Q: Which surface does this antibody Fv cover on its target, a DUF7320 domain-containing protein from Muldoonvirus?

Target: MITDKSFTIEEFAQKSNQLIQEVVKRMNERNERVTIQVERTGFAQYDIIAQEQGFTYGVTISRQKDGRVTTNRFYGA

Starting binder: VH: QVQLQESGPGLVAPSQSLSITCTVSGFSLTKYAINWVRQPPGKGLEWLGMILAGGNASYNSALKSRLSISKDNSKSQVFLKMNSLHTDDTARYYCARAMYRKKEYWGQGTTLTVSS VL: DIVLTQSPASLSASVGETVTITCRASGNINKNLAWYQQKQGKSPQLLVYYTSRLLDGVPSRFSGSGSGTQYSLKINSLQPEDFGSYYCQHREGYTLTFGGGTKLEIK

Backbone model:
């Protein structure tokens, strides 16, 4: 998922907690048994990691070179 | 410590049914999904199905008509059942705990031979 | 259903060499690609998930990469313990599929 808004590095840094909280809210709406961990995985990248039905899944939040923020859903194996 | 161990009949005749049990320890089946995978001799891995923490199962579409996966949480056991066996079902059968926190665990597998 | 095609099917290499194994998906899998190692006579072991994330204890000489439909596992400076079979794997929701495997043998 990609936002239409372009963020500077500074804007992303200021908004990162809000973006993380929005993703956590969506993940909690899916599964009430979610234990959520947040990890910084790059300069402008965060992983939000949960367990669903006994599997690991997550969302990566990344600021792209054009300043747009993407969210990508991923699964553990 | 986490362990999974498969047990089954070893040798069965064609057209009969298979039942393999995965006995687990060191974790709760209410928190983890369990996969079933088989490997024919000298060949690759084939996913058979899984049972989710909540108890629902999903299956390899090519085998779904012959497979049933269930569990007993209180006995820490997961069951794989397969009907209408053919010699092509000869393989090593594994159960595995789905990955969580960068850890995944497999049993050592149990061999099933389907032969007249 | 997604089909994973691995290449090469087998590969011979010497200790100290660098090798690359590839996995092609029949459709875009959005980096949801894992790599397993299986040593002769042993159960498979997960090495990498989500293309490039190493499990704990996996040596840093292993690295995964890729996007879209094309993915690779690179093993730098092969060690004797690295020989065996390698499988790529994709999970889509509650279904899994494995690639056909790549057998890595000592030359």

A: Mostly strands, plus the loop at Q53 and G54 and the tail ending in A77. VH grips the loop, while VL covers D47, F74 and Y75. Every structure and binding verdict here comes from prediction, not measurement. Numbering is sequential along each chain, and residues without VH or VL are the target's.

Q: What are L to G at VH position 52 and Y to P at VL position 50 likely to do to binding?

A: Likely diminish it greatly. VH L52 lies against Q53 and F55, and VL Y50 against F74; the variant has no reliable placement. Both replacements remove packing surface and may disturb their loops.

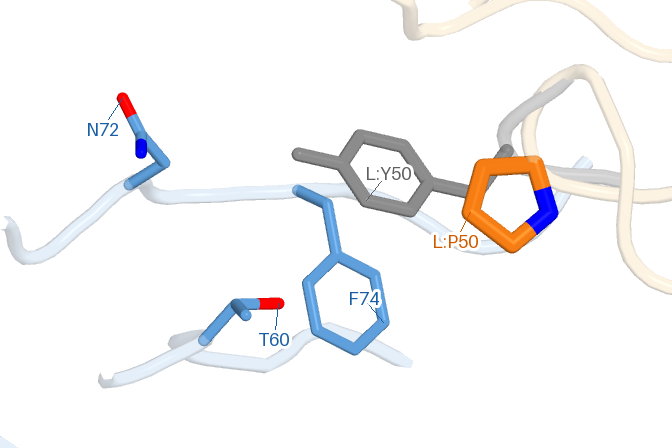
VL Y to P at 50, overlaid on the earlier pose near T60, N72 and F74, with old side chain gray, new orange and target blue. Throughout, dashed lines are the polar contacts of just the one model drawn; the discussion ignores those that don't recur across predictions.

Q: Are Y to L at VL position 50 and R to V at VL position 53 good or bad news?

A: Very bad news for predicted binding. No dependable pose emerges. Losing the ring against F74, the salt bridge to D47, or both could be responsible.

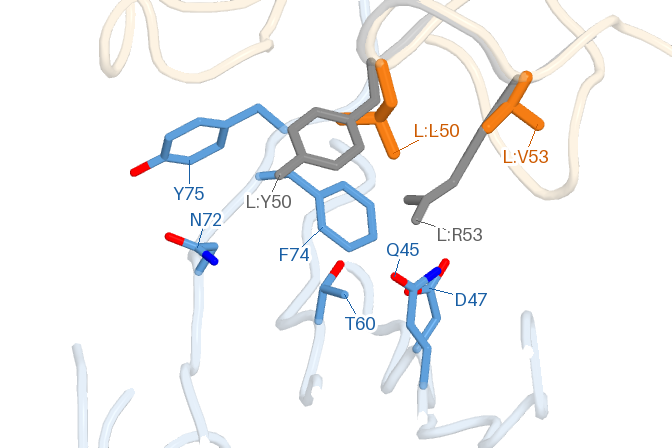
VL Y to L at 50 and R to V at 53, overlaid on the earlier pose near D47 and F74.

Q: Imagine only S to N at VL position 52. How does affinity compare?

A: It is predicted to be higher, making this the working design. Neither side chain holds the target steadily. Nearby VL Y50 gains contact with T60, so the benefit may be indirect.

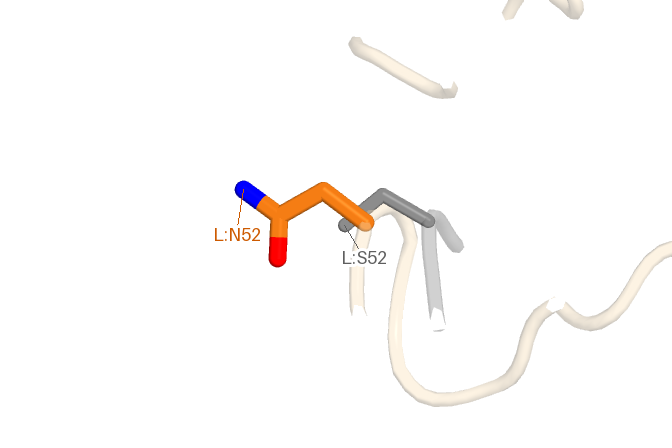
VL S to N at 52, with no target residue close enough to draw.

Q: Are I to T at VH position 34 and L to F at VL position 96 a predicted improvement?

A: No, a setback. VL F96 rests on F55 and A77, where leucine only grazes A77, but VL Y50 loses T60 and VL Q89 loses A77. VH position 34 has no steady contact either way, though threonine might weaken the binder's core.

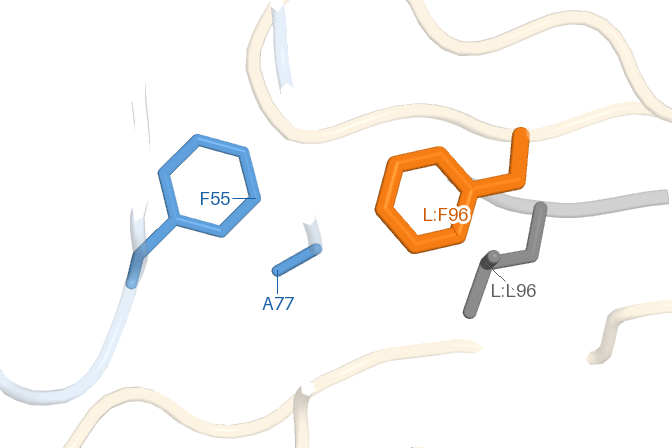
VL L to F at 96, beside F55 and A77.

Q: Would E to W at VL position 92 be preferred for engaging the target?

A: No, the working design is expected to bind far better. Glutamate just brushes Y75, and with tryptophan the binding pose becomes uncertain. The large ring may not fit.

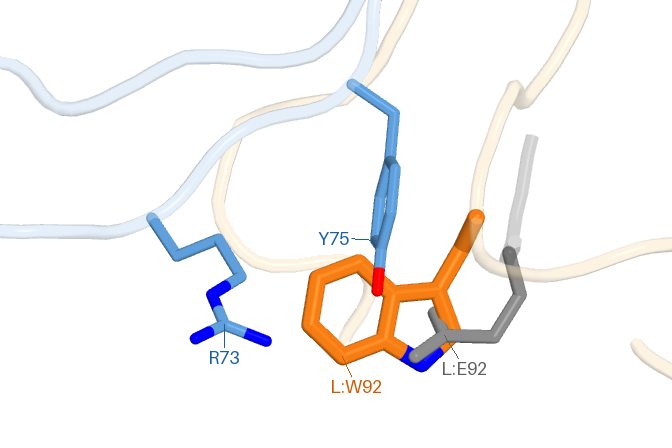
VL E to W at 92, overlaid on the earlier pose near R73 and Y75.

Q: If built, would a variant with Y to S at VH position 32 and A to G at VH position 33 beat the working design?

A: Most likely, by a wide margin, and both carry forward. VH position 32 stays marginal, while VH G33 keeps the backbone hydrogen bond to G54 without alanine's packing. VL N32 gains packing against Y75. Less bulk may let the target's loop settle better.

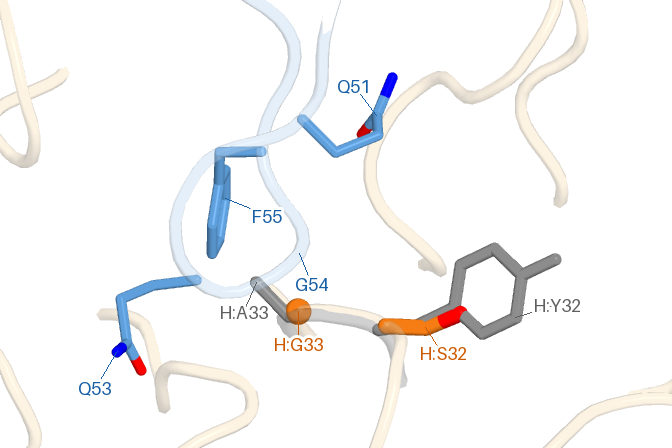
VH Y to S at 32 and A to G at 33, near Q51 and G54.

Q: What are S to Q at VH position 32 and A to V at VH position 53 likely to do?

A: Likely enhance binding, so both stay. The longer VH Q32 reaches Q51 with a hydrogen bond, and VH V53 preserves the backbone bond and packing with Q53. VL Y49 picks up F74 as VL N32 leaves it, and VL R91 leaves F55.

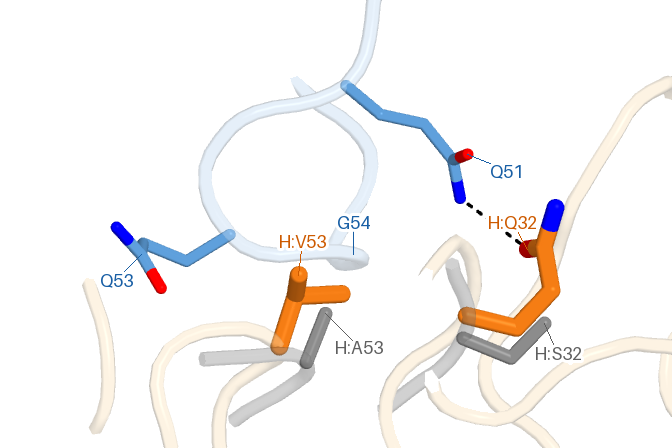
VH S to Q at 32 and A to V at 53, near Q51, Q53 and G54.

Q: Is Y to L at VL position 49 good or bad news?

A: Bad news for modelled binding. This framework position trades F74 for G76. Despite new backbone bonds elsewhere, VL N32 loses packing with Y75 and VL Q89 with A77, suggesting a less favorable fit of the tail.

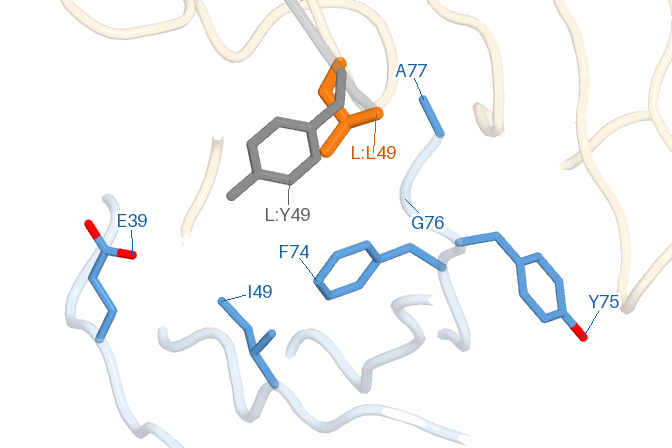
VL Y to L at 49, near F74 and G76.

Q: Suppose the only difference is G to P at VL position 93. How does affinity compare?

A: It is predicted to be lower. Proline meets Y75 more fully, but VL N32 loses its packing there, VH M99 leaves G76, and VL Y94 loses its bond to the E52 backbone. The loop may need glycine's flexibility.

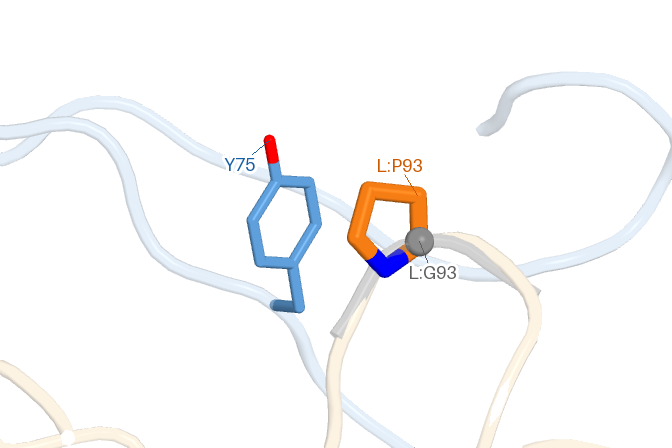
VL G to P at 93, beside Y75.

Q: Are G to N at VH position 54 and Y to W at VH position 100 a predicted improvement?

A: Yes, and both join the working design. VH N54 keeps the backbone bond to Q53 and adds packing. Where tyrosine covers just Q51, the broader VH W100 spans T35, I49, A50 and Q51. This step cannot separate their contributions.

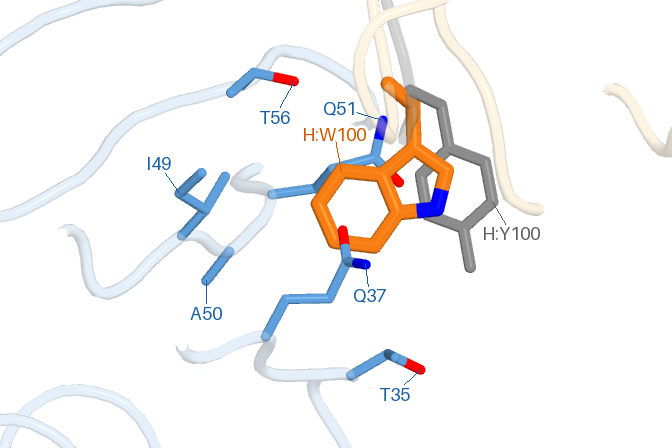
VH Y to W at 100, near T35, I49, A50 and Q51.

Q: Would V to A at VH position 53 be preferred?

A: No, the working design is expected to bind better. Both residues bond and pack with Q53, but with alanine VL Y94 loses Q53 and VH M99 loses A77. This lone replacement shows that valine contributes, perhaps by steadying the loop.

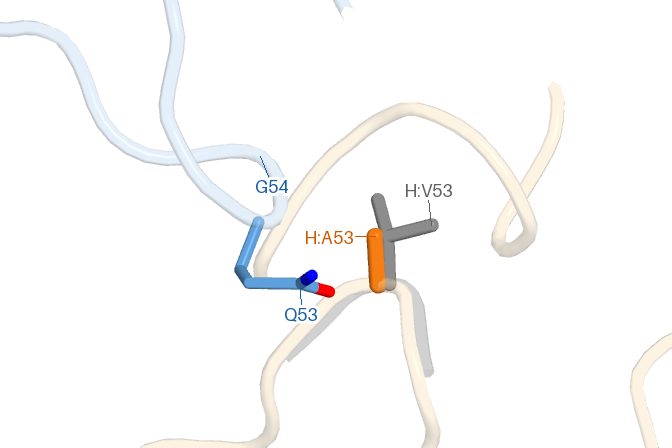
VH V to A at 53, beside Q53 and G54.

Q: If built, would R to N at VL position 91 beat the working design?

A: Probably not; it would fall far short. Arginine hydrogen-bonds to the backbones of T56 and G76 and lies against Y75. Asparagine only skims this area, apparently too short to bridge it.

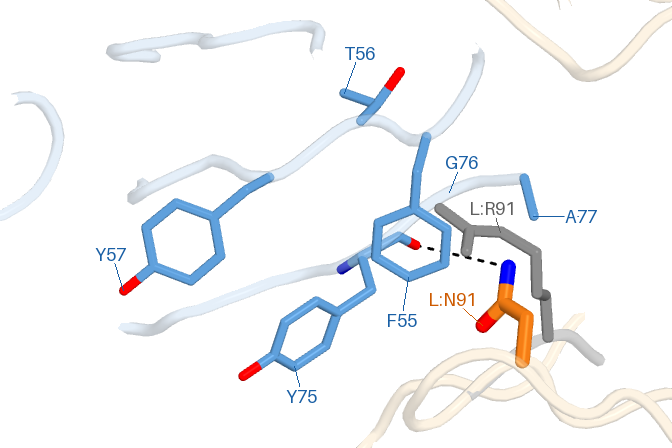
VL R to N at 91, near T56, Y75 and G76.

Q: What are V to I at VH position 53 and R to Y at VL position 53 likely to do?

A: Likely diminish binding sharply. VH I53 keeps valine's contacts. VL Y53 bonds and packs with D47 but gives up the salt bridge and the T60 hydrogen bond, while VH K102 loses its salt bridge to E39. Lost charge pairing is a plausible cause, though neither replacement is isolated.

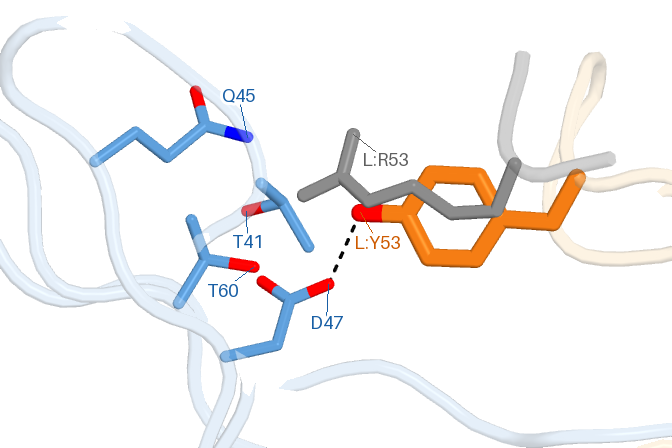
VL R to Y at 53, near D47 and T60.

Q: Are A to G at VL position 34 and Y to F at VL position 50 good or bad news?

A: Bad news, by prediction. VL F50 still covers T60 and F74, but VL G34 lacks alanine's faint touch on A77. VL Q89 also leaves A77, and VL N32 stops packing against Y75, so the tail may sit less snugly.

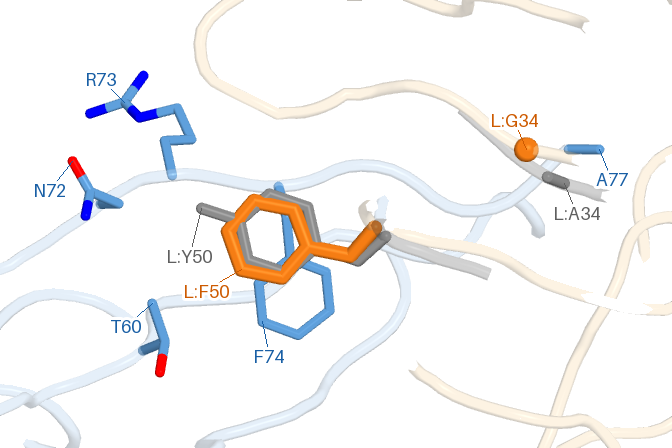
VL A to G at 34 and Y to F at 50, near T60, F74 and A77.

Q: Imagine V to K at VH position 53 with N to Q at VL position 32. How does affinity compare?

A: Computed affinity is lower. Both positions keep their contacts, with Q53 and Y75 respectively, so these do not explain it. Elsewhere, VH M99 loses A77 and VL E92 loses Y75, although other packing appears.

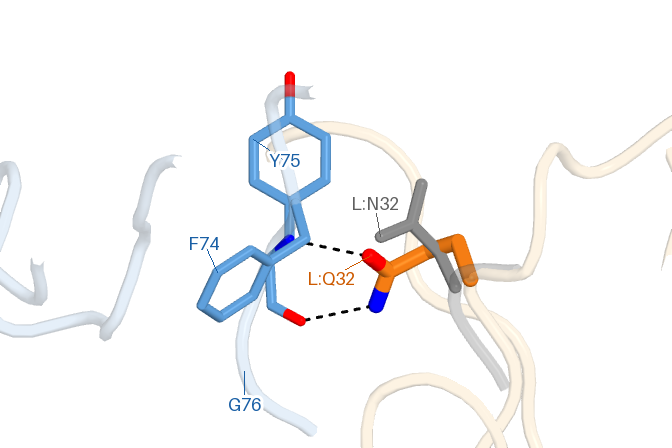
VL N to Q at 32, near F74, Y75 and G76.

Q: Are W to K at VH position 100 and R to Q at VL position 91 a predicted improvement?

A: No, a large step backward. VH K100 retains only Q51 from tryptophan's patch. VL Q91 still meets Y75 but, like asparagine, misses the bonds to T56 and G76. Either loss could matter.

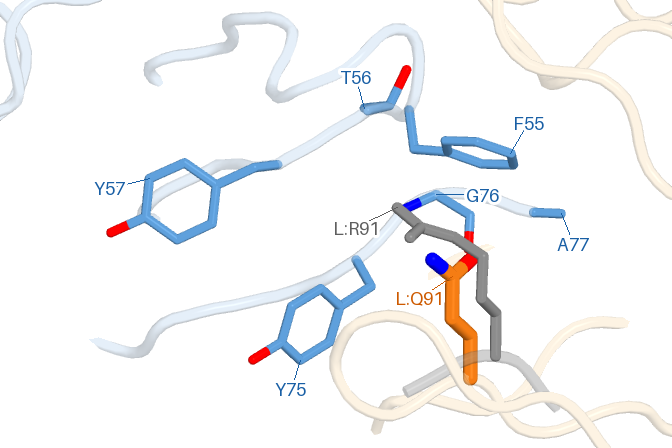
VL R to Q at 91, near T56, Y75 and G76.

Q: Would G to H at VH position 33 with A to M at VL position 34 be preferred?

A: No, the working design is predicted to bind far better. The variant cannot be placed with confidence. The small originals sit by G54 and A77 respectively, where larger side chains may crowd the target.

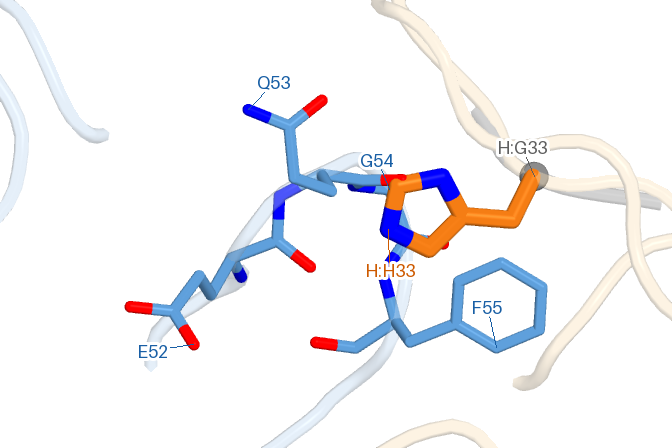
VH G to H at 33, overlaid on the earlier pose near Q53, G54 and F55.

Q: Which design comes out best?

A: The one carrying VH Q32, VH G33, VH V53, VH N54, VH W100 and VL N52. It is predicted to bind far better than the start, with a confidently modelled interface.

Its sequence: VH: QVQLQESGPGLVAPSQSLSITCTVSGFSLTKQGINWVRQPPGKGLEWLGMILVNGNASYNSALKSRLSISKDNSKSQVFLKMNSLHTDDTARYYCARAMWRKKEYWGQGTTLTVSS VL: DIVLTQSPASLSASVGETVTITCRASGNINKNLAWYQQKQGKSPQLLVYYTNRLLDGVPSRFSGSGSGTQYSLKINSLQPEDFGSYYCQHREGYTLTFGGGTKLEIK

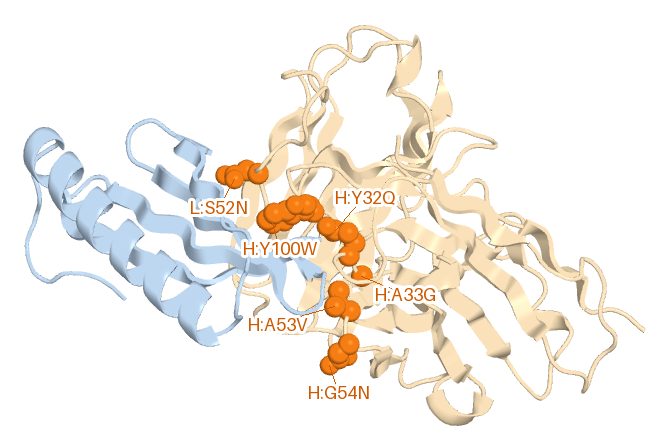
The final complex, with target pale blue, binder pale orange and side chains that differ from the start as orange spheres.

Q: What does this target want from a binder?

A: The predictions favor a close fit around the Q53 loop: tiny VH G33 against G54, with VH L52, VH V53 and VH N54 around Q53. Alongside, they favor a hydrogen-bonding glutamine at VH position 32 and a broad aromatic at VH position 100.

On VL, they favor a ring at position 50 over T60 and F74, and arginines at positions 53 and 91, the first pairing with D47 and the second reaching the backbones of T56 and G76.

They argue against replacing those arginines, stiffening VL position 93, or putting tryptophan at VL position 92, and less certainly against bulk at VH position 33 or VL position 34. A new contact near the target's tail often comes at the cost of existing ones.